Client: The target is a SelT/SelW/SelH family protein from an unclassified Psychrilyobacter: MKPVLSIEFCISCGYEKRALTLMETFVRLYKNDVSSFNLIPSSGGAFEIKFEDLLIFSKRSEDRFPITEELLRTLDEKIRDKK

The starting binder is a nanobody: QVQLVESGGGLVQAGGSLRLSCAASGFTSDSYVGYWYRQAPGKEREWVAAILSFNDNGRYADSVKGRFTISRDNAKNTVYLQMNSLKPEDTAVYYCNVQKLTDDYDGDDYWGQGTQVTVSA

A model of the two together, with the target as the first chain:
């Protein structure tokens, strides 16, 4: 079964553009490797990225937004490891 | 300022091969995603392949998997598409697209003019 890729983001903080732009990149790259892409409105400054059950980036933990290339390096490895 | 120029298209018989090139000018970045799309007459444009600038792992549409290979040469700012075992249904205009990976989340990408590939029976 193909994994799920999600972005939980603080909508009250105005992070929707960041979340949508990042999700566009995910969809363009991983549409054949992922069963669904979830955008999850949240609060508290959240910007949390999960690949299935694995939290691959947490703004709550890092106190910053993710670096897109680093995310893609991680996701690319995770996806190829499941094949 | 940024221009992508595709080349390598042409007429080829079924079973043949072609190699497309997408050369970038006005663009110097080691953080991007390279894409190939195609559009046949009367059909919607469809994604063909993608490659990340930082590894050699290509992604492919099911219709071309095993026959097409995407690659890149960052020193030449060029993305390639090697097309083998060509079929008439591969006939289309092939477009290169490059998306810069930036943390400003603008989603900027660039398109080439396209190159015609015609595969005859």
């Amino acid at each position: 079964m193909k994994p799920v890729l999600s972005i939980e983001f603080c909508i009250s903080c105005g992070y929707e553009k960041r979340a949508l732009t990042l999700m566009e990149t995910f969809v363009r790259l991983y549409k054949n490797d992922v069963s669904s892409f979830n955008l999850i409105p949240s609060s508290g400054g959240a910007f949390e990225i999960k690949f299935e059950d694995l939290l691959i980036f947490s703004k709550r933990s890092e106190d910053r937004f993710p670096i897109t290339e680093e995310l893609l390096r991680t996701l690319d490895e995770k996806i190829r490891d499941k094949k | 300022q940024v221009q992508l120029v595709e080349s390598g298209g042409g007429l080829v018989q079924a079973g043949g091969s072609l190699r497309l090139s997408c050369a970038a000018s006005g663009f110097t970045s080691d953080s991007y995603v390279g894409y190939w799309y195609r559009q046949a007459p009367g059909k919607e444009r469809e994604w063909v392949a993608a490659i990340l600038s930082f590894n050699d792992n290509g992604r492919y549409a099911d219709s071309v998997k095993g026959r097409f290979t995407i690659s890149r040469d960052n020193a030449k700012n060029t993305v390639y598409l090697q097309m083998n075992s060509l079929k008439p249904e591969d006939t289309a205009v092939y477009y290169c697209n490059v998306q810069k990976l930036t943390d400003d989340y603008d989603g900027d990408d660039y398109w080439g003019q396209g190159t015609q590939v015609t595969v005859s029976a």

Where do they meet?

Consultant: On a mostly helical surface. Numbering each chain sequentially, the target offers hydrophobic Leu29 and Leu72 among charged residues such as Arg28, Asp33, Glu69 and Asp76. All structures and binding outcomes here are computed, not measured.

Client: Which direction does binding move with Val33Ile in CDR1 and Gly107Asn in CDR3?

Consultant: Upward, by prediction, so this mutant becomes the reference on which we build. Ile33 rests on target Leu29 as valine does. Asn107 adds a hydrogen bond to target Glu24, and binder Asp106 gains a salt bridge to target Lys17. Either mutation could be responsible.

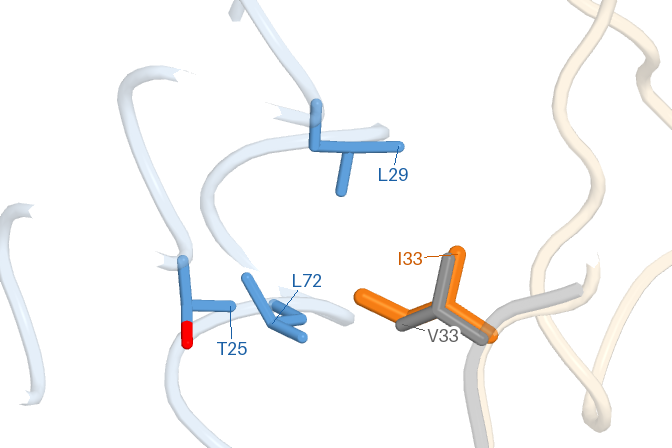
Val33Ile near target Thr25, Leu29 and Leu72, with the old side chain gray, the new one orange and target residues blue. Throughout, dashed lines are the polar contacts of just the one model drawn; the description keeps to bonds found in a majority of the models.

Client: Do Tyr35Trp in CDR1 and Asp103Tyr in CDR3 strengthen the binder's hold?

Consultant: No, predicted binding gets weaker, and the reference stands. Trp35 keeps tyrosine's contact with target Arg28 and also reaches Leu29, while Tyr103 gives up aspartate's hydrogen bonds to target Thr68 and finds no lasting partner. Their effects cannot be separated.

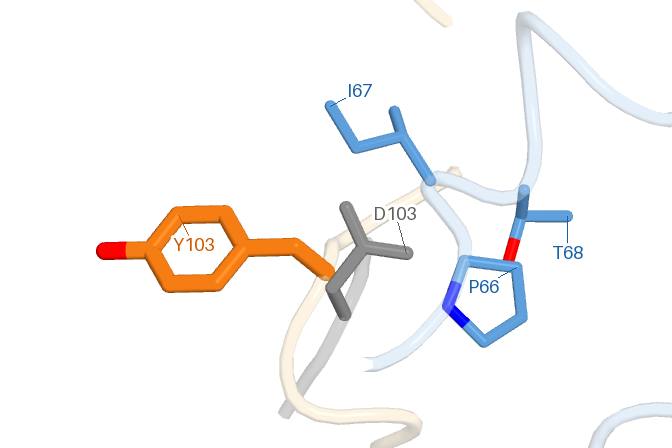
Asp103Tyr near target Pro66, Ile67 and Thr68.

Client: If the binder carried Tyr35Val and, in CDR3, Asp109Gly, would binding get stronger?

Consultant: No, it would be expected to weaken greatly. Val35 only grazes target Arg28, where the tyrosine ring lies against it, and Gly109 cannot form aspartate's salt bridge to that arginine. Other contacts shift too, but leaving Arg28 without these partners is a plausible cause.

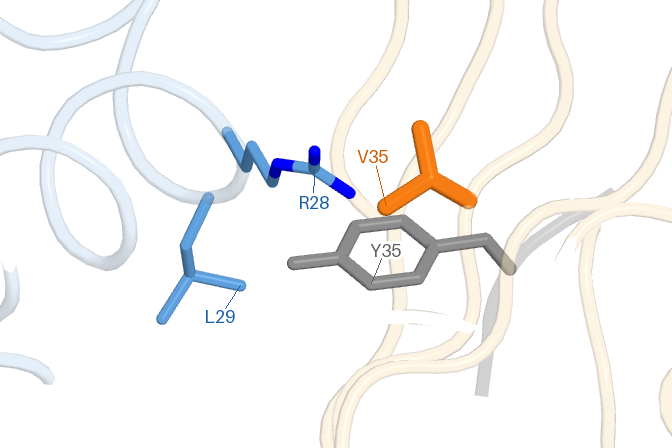
Tyr35Val beside target Arg28 and Leu29.

Client: Which way does binding go with Ala50His and Phe54Tyr, both in CDR2?

Consultant: Sharply downward, in the model. His50 presses on target Leu29, which alanine scarcely reaches. Tyr54 hydrogen-bonds to the backbone of target Arg73 but loses phenylalanine's contact with Leu72. Binder Leu52 and Arg59 leave target Leu29, and binder Asn55 releases target Asp76, suggesting that the added bulk displaces the loop.

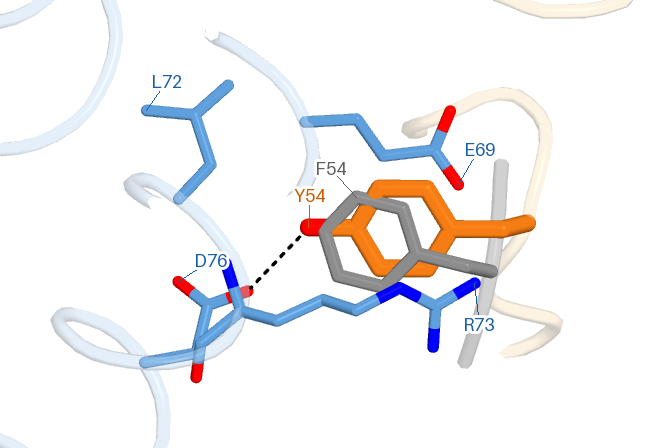
Phe54Tyr among target Glu69, Leu72, Arg73 and Asp76.

Client: Do Ile33Tyr and Asp103His tighten the hold?

Consultant: No, computed binding gets much weaker. This mutant cannot be placed reliably on the target, so there are no new contacts to interpret. Tyrosine may be too large for isoleucine's spot on target Leu29, but His103 could also contribute.

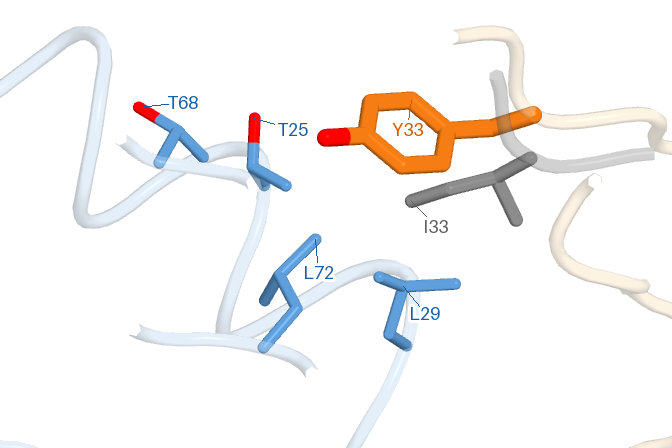
Ile33Tyr with target Thr25, Leu29, Thr68 and Leu72.

Client: Would binding get stronger with Leu52Asn in CDR2 and Thr102Tyr in CDR3?

Consultant: No, it is predicted to weaken severely. Asn52 trades leucine's packing against target Leu29 and Asp76 for a hydrogen bond to Asp76. Tyr102 loses threonine's faint contact with target Thr68, and binder Leu101 leaves target Leu72. The new bond may not repay the cost of stripping water from a polar group.

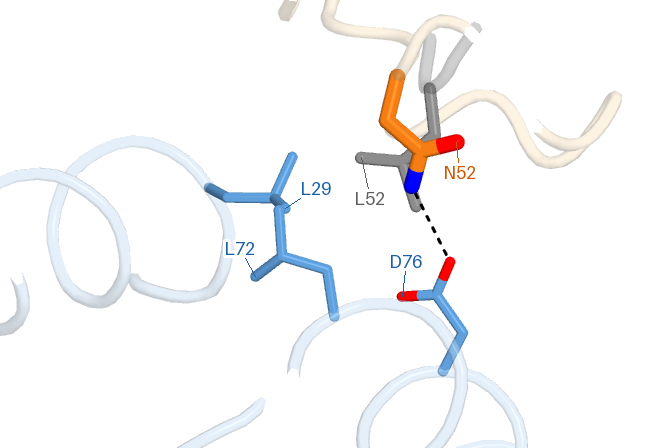
Leu52Asn near target Leu29, Leu72 and Asp76.

Client: Where does binding move with Asn55Pro in CDR2 and Asp106Tyr in CDR3?

Consultant: Downward, by prediction. Pro55 cannot donate asparagine's hydrogen bond to target Asp76, and uncharged Tyr106 forfeits the salt bridge to target Lys17, merely brushing Thr21. A new hydrogen bond from binder Ser53 to target Glu69 apparently does not compensate.

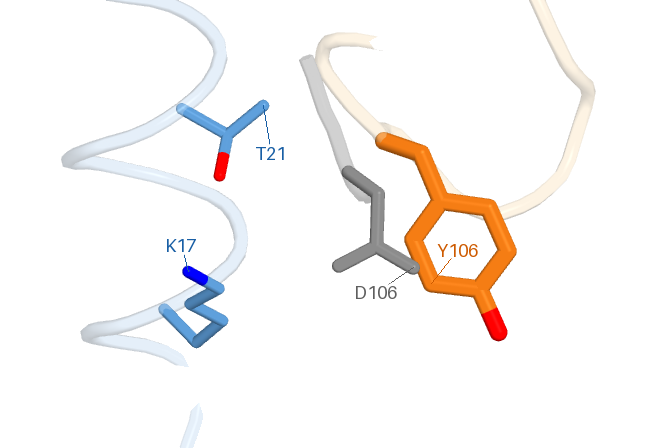
Asp106Tyr near target Lys17 and Thr21.

Client: Do Leu52Pro and Asp106Glu strengthen binding?

Consultant: Yes, modelled binding strengthens, and both join the reference. Pro52 gives up leucine's packing on target Leu29 and only skims Asp76, while Glu106 keeps the salt bridge to target Lys17. These contacts do not explain the gain. Proline might steady CDR2, or the longer glutamate might reach its partner more comfortably.

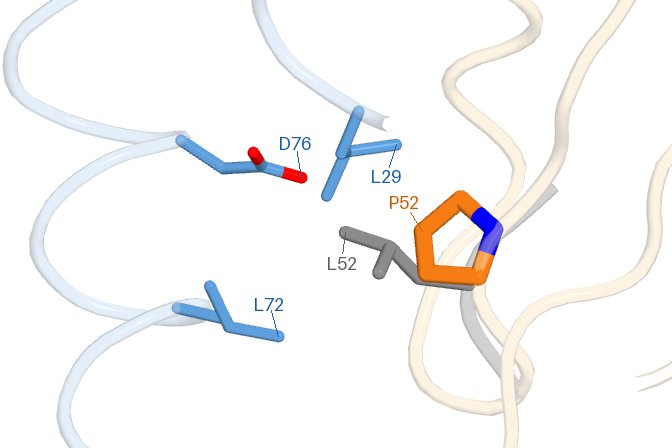
Leu52Pro near target Leu29, Leu72 and Asp76.

Client: If the binder carried Tyr35Ile and, in CDR3, Tyr105Asp, would it bind more strongly?

Consultant: No, binding would be expected to weaken instead. Ile35 still meets target Arg28. Asp105 keeps a backbone hydrogen bond to target Thr21 and lies against Lys17 and Arg18, but lacks tyrosine's hydrogen bond to Arg18. Both mutations remove an aromatic ring beside a target arginine, often a favorable pairing.

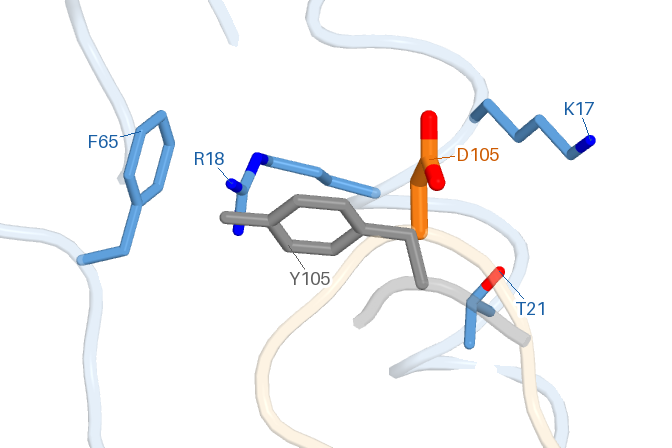
Tyr105Asp among target Lys17, Arg18, Thr21 and Phe65.

Client: Which direction does binding take with Gln99Leu and Asp108Glu in CDR3?

Consultant: Upward, in the model, making this the reference. Leu99 drops glutamine's hydrogen bond to target Thr25 and only grazes Thr25 and Arg28, while neither acid at binder position 108 makes a lasting contact. The gain may be indirect: binder Tyr105 now meets target Phe65 and hydrogen-bonds to the Pro66 backbone. Meanwhile binder Leu101 moves from target Leu72 to Thr68, which loses its hydrogen bonds to binder Asp103.

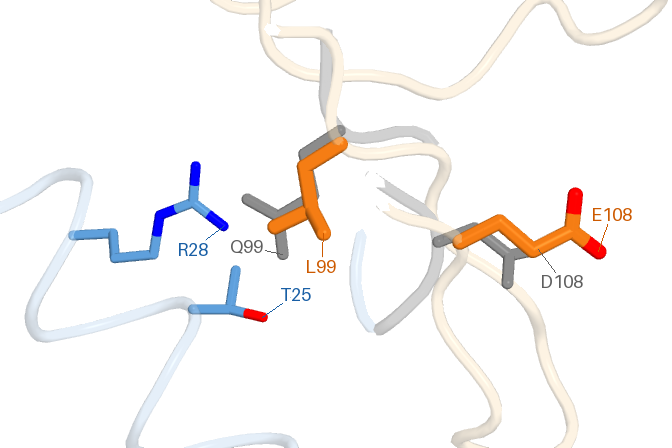
Gln99Leu and Asp108Glu with target Thr25 and Arg28.

Client: Do Asn57Phe in CDR2 and Leu101Asp in CDR3 improve the hold?

Consultant: No, predicted binding gets weaker. Phe57 covers target Asp76, Ile79 and Arg80, where asparagine hardly engages, and Asp101 replaces packing on target Thr68 with a hydrogen bond. However, binder Tyr105 loses its packing on target Thr21 and its bond to Pro66, which may outweigh the additions.

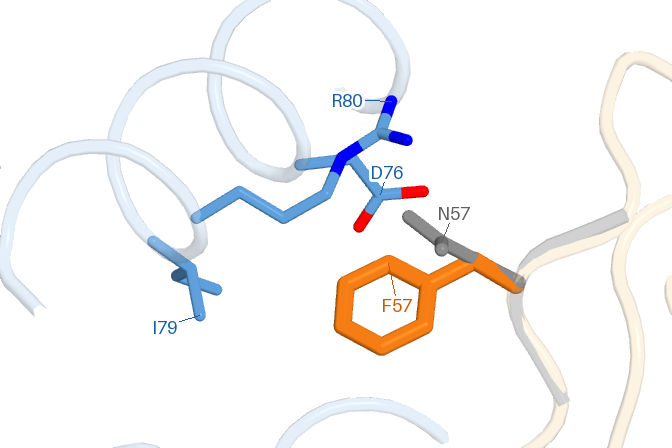
Asn57Phe near target Asp76, Ile79 and Arg80.

Client: Would Thr102Ser and Asp104Gly, both in CDR3, make binding stronger?

Consultant: No, computed binding would weaken. Ser102 makes a backbone hydrogen bond to target Thr68, which threonine only brushes. Gly104 skims target Arg18 and Thr21, where aspartate has no steady partner. The loop seems to rearrange: binder Asp103 gains contacts, but binder Tyr105 stops packing against target Thr21 and Phe65.

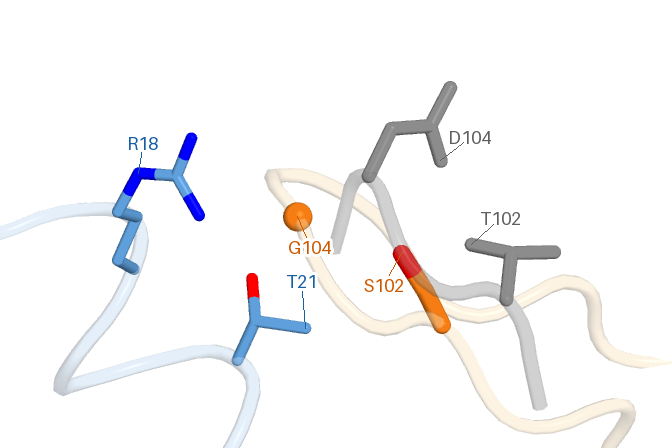
Thr102Ser and Asp104Gly with target Arg18 and Thr21.

Client: Which way does binding move with Thr102Ser and, in CDR2, Arg59Lys?

Consultant: Nowhere; the prediction stays roughly flat, and the reference is kept. Like arginine, Lys59 lies on target Leu29 and Tyr30 and pairs with Asp33, though it loses the salt bridge to Asp76. Ser102, like threonine, just grazes target Thr68.

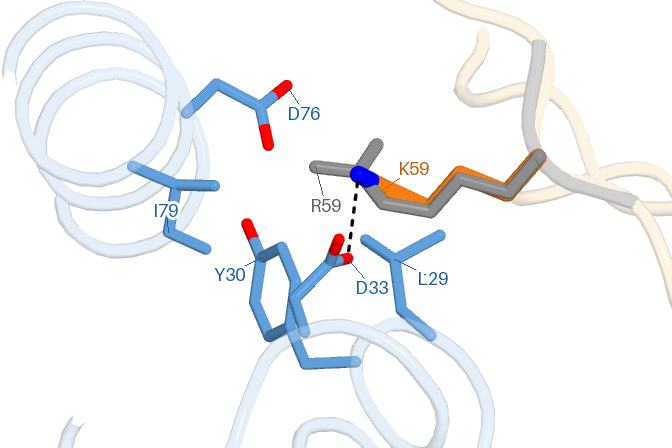
Arg59Lys among target Leu29, Tyr30, Asp33 and Asp76.

Client: Does Arg59Lys with Asp104Gly strengthen binding?

Consultant: No, modelled binding gets weaker. Lys59 again keeps the bridge to target Asp33 but not Asp76. Gly104 again skims target Arg18 and Thr21, and binder Tyr105 loses its packing on target Thr21 and Phe65. Since Arg59Lys with Thr102Ser is neutral, glycine is the likely cause, perhaps by loosening CDR3.

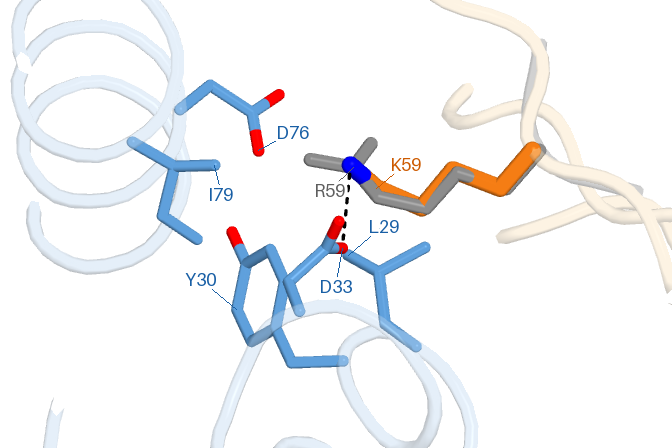
Arg59Lys beside target Leu29, Tyr30, Asp33 and Asp76.

Client: If the binder carried Phe54His and Arg59Lys, would binding get stronger?

Consultant: No, it would be expected to weaken. His54 keeps the ring contacts with target Glu69, Leu72 and Arg73 and adds a hydrogen bond to Asp76, while Lys59 behaves as before. Suspicion falls on histidine, whose smaller, more polar ring may suit target Leu72 less well.

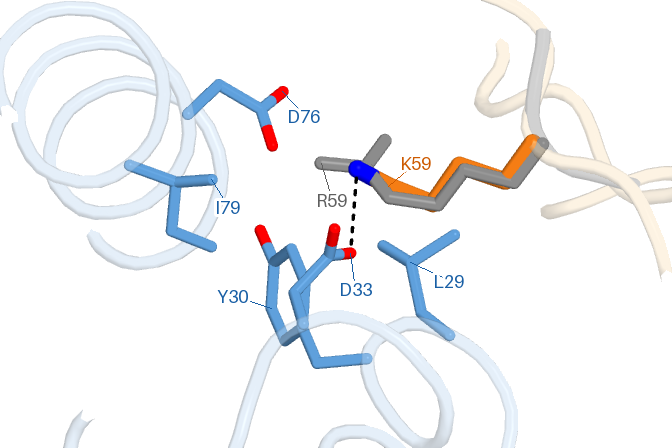
Arg59Lys with target Leu29, Tyr30, Asp33, Asp76 and Ile79.

Client: Which direction does binding move with Tyr35Trp and Pro52Lys?

Consultant: Steeply downward, by prediction. Trp35 again adds contact with target Leu29. Lys52, unlike proline, lies across target Leu29 and Leu72 and forms a salt bridge with Asp76. Yet binder framework residues Trp47 and Tyr60 lose target Lys31 and Asn32, so the larger side chains may pry that edge away.

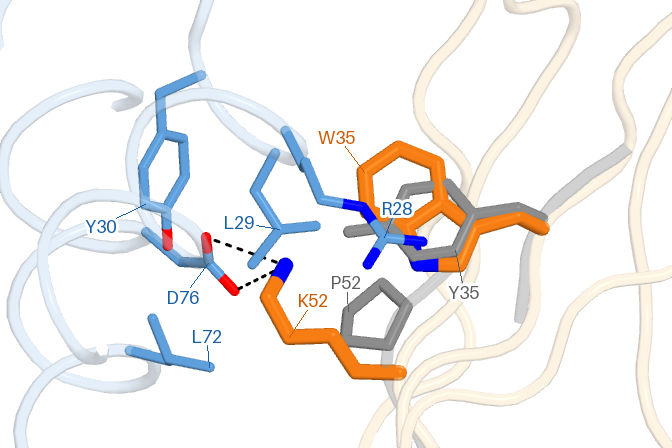
Pro52Lys and Tyr35Trp among target Arg28, Leu29, Leu72 and Asp76.

Client: Which design comes out best overall?

Consultant: The one carrying Val33Ile, Leu52Pro, Gln99Leu, Asp106Glu, Gly107Asn and Asp108Glu, with a confidently modelled interface and far better predicted binding than the start: QVQLVESGGGLVQAGGSLRLSCAASGFTSDSYIGYWYRQAPGKEREWVAAIPSFNDNGRYADSVKGRFTISRDNAKNTVYLQMNSLKPEDTAVYYCNVLKLTDDYENEDYWGQGTQVTVSA

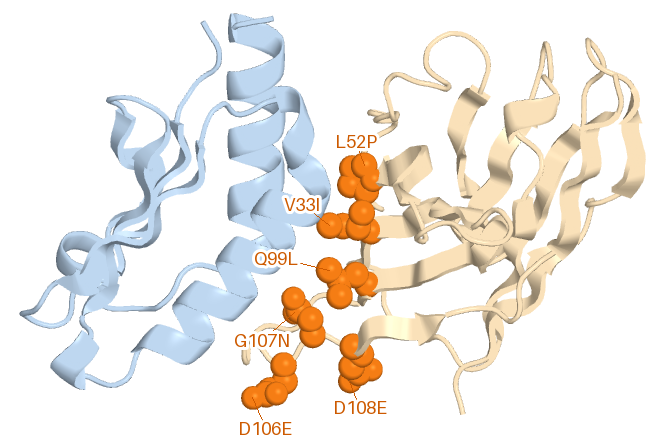
The whole final complex, with the target pale blue, the binder pale orange and side chains that differ from the start as orange spheres.

Client: What does this target want from a binder?

Consultant: The predictions favor surrounding target Arg28 with an aromatic ring, a hydrogen-bonding group and an acid, supplied by binder Tyr35, Asn97 and Asp109. They favor a moderately sized aliphatic residue at binder position 33 for target Leu29, and phenylalanine at 54 for target Leu72. Binder Asn55 donates a hydrogen bond to target Asp76, and a long positive side chain at binder position 59 pairs with target Asp33. In CDR3, they favor Tyr105 against target Arg18, Thr21 and Phe65, and an acid at binder position 106 facing target Lys17.

Binder Pro52, Leu99 and Asp104 make little contact but may shape their loops. Because mutations come in pairs, these individual roles remain inferences. The predictions disfavor mutants that strip partners from target Arg28 or Lys17, put glycine at binder position 104 or a polar side chain at 52, or crowd target Leu29 with bulkier rings at binder positions 33, 35 or 50, even where new contacts appear.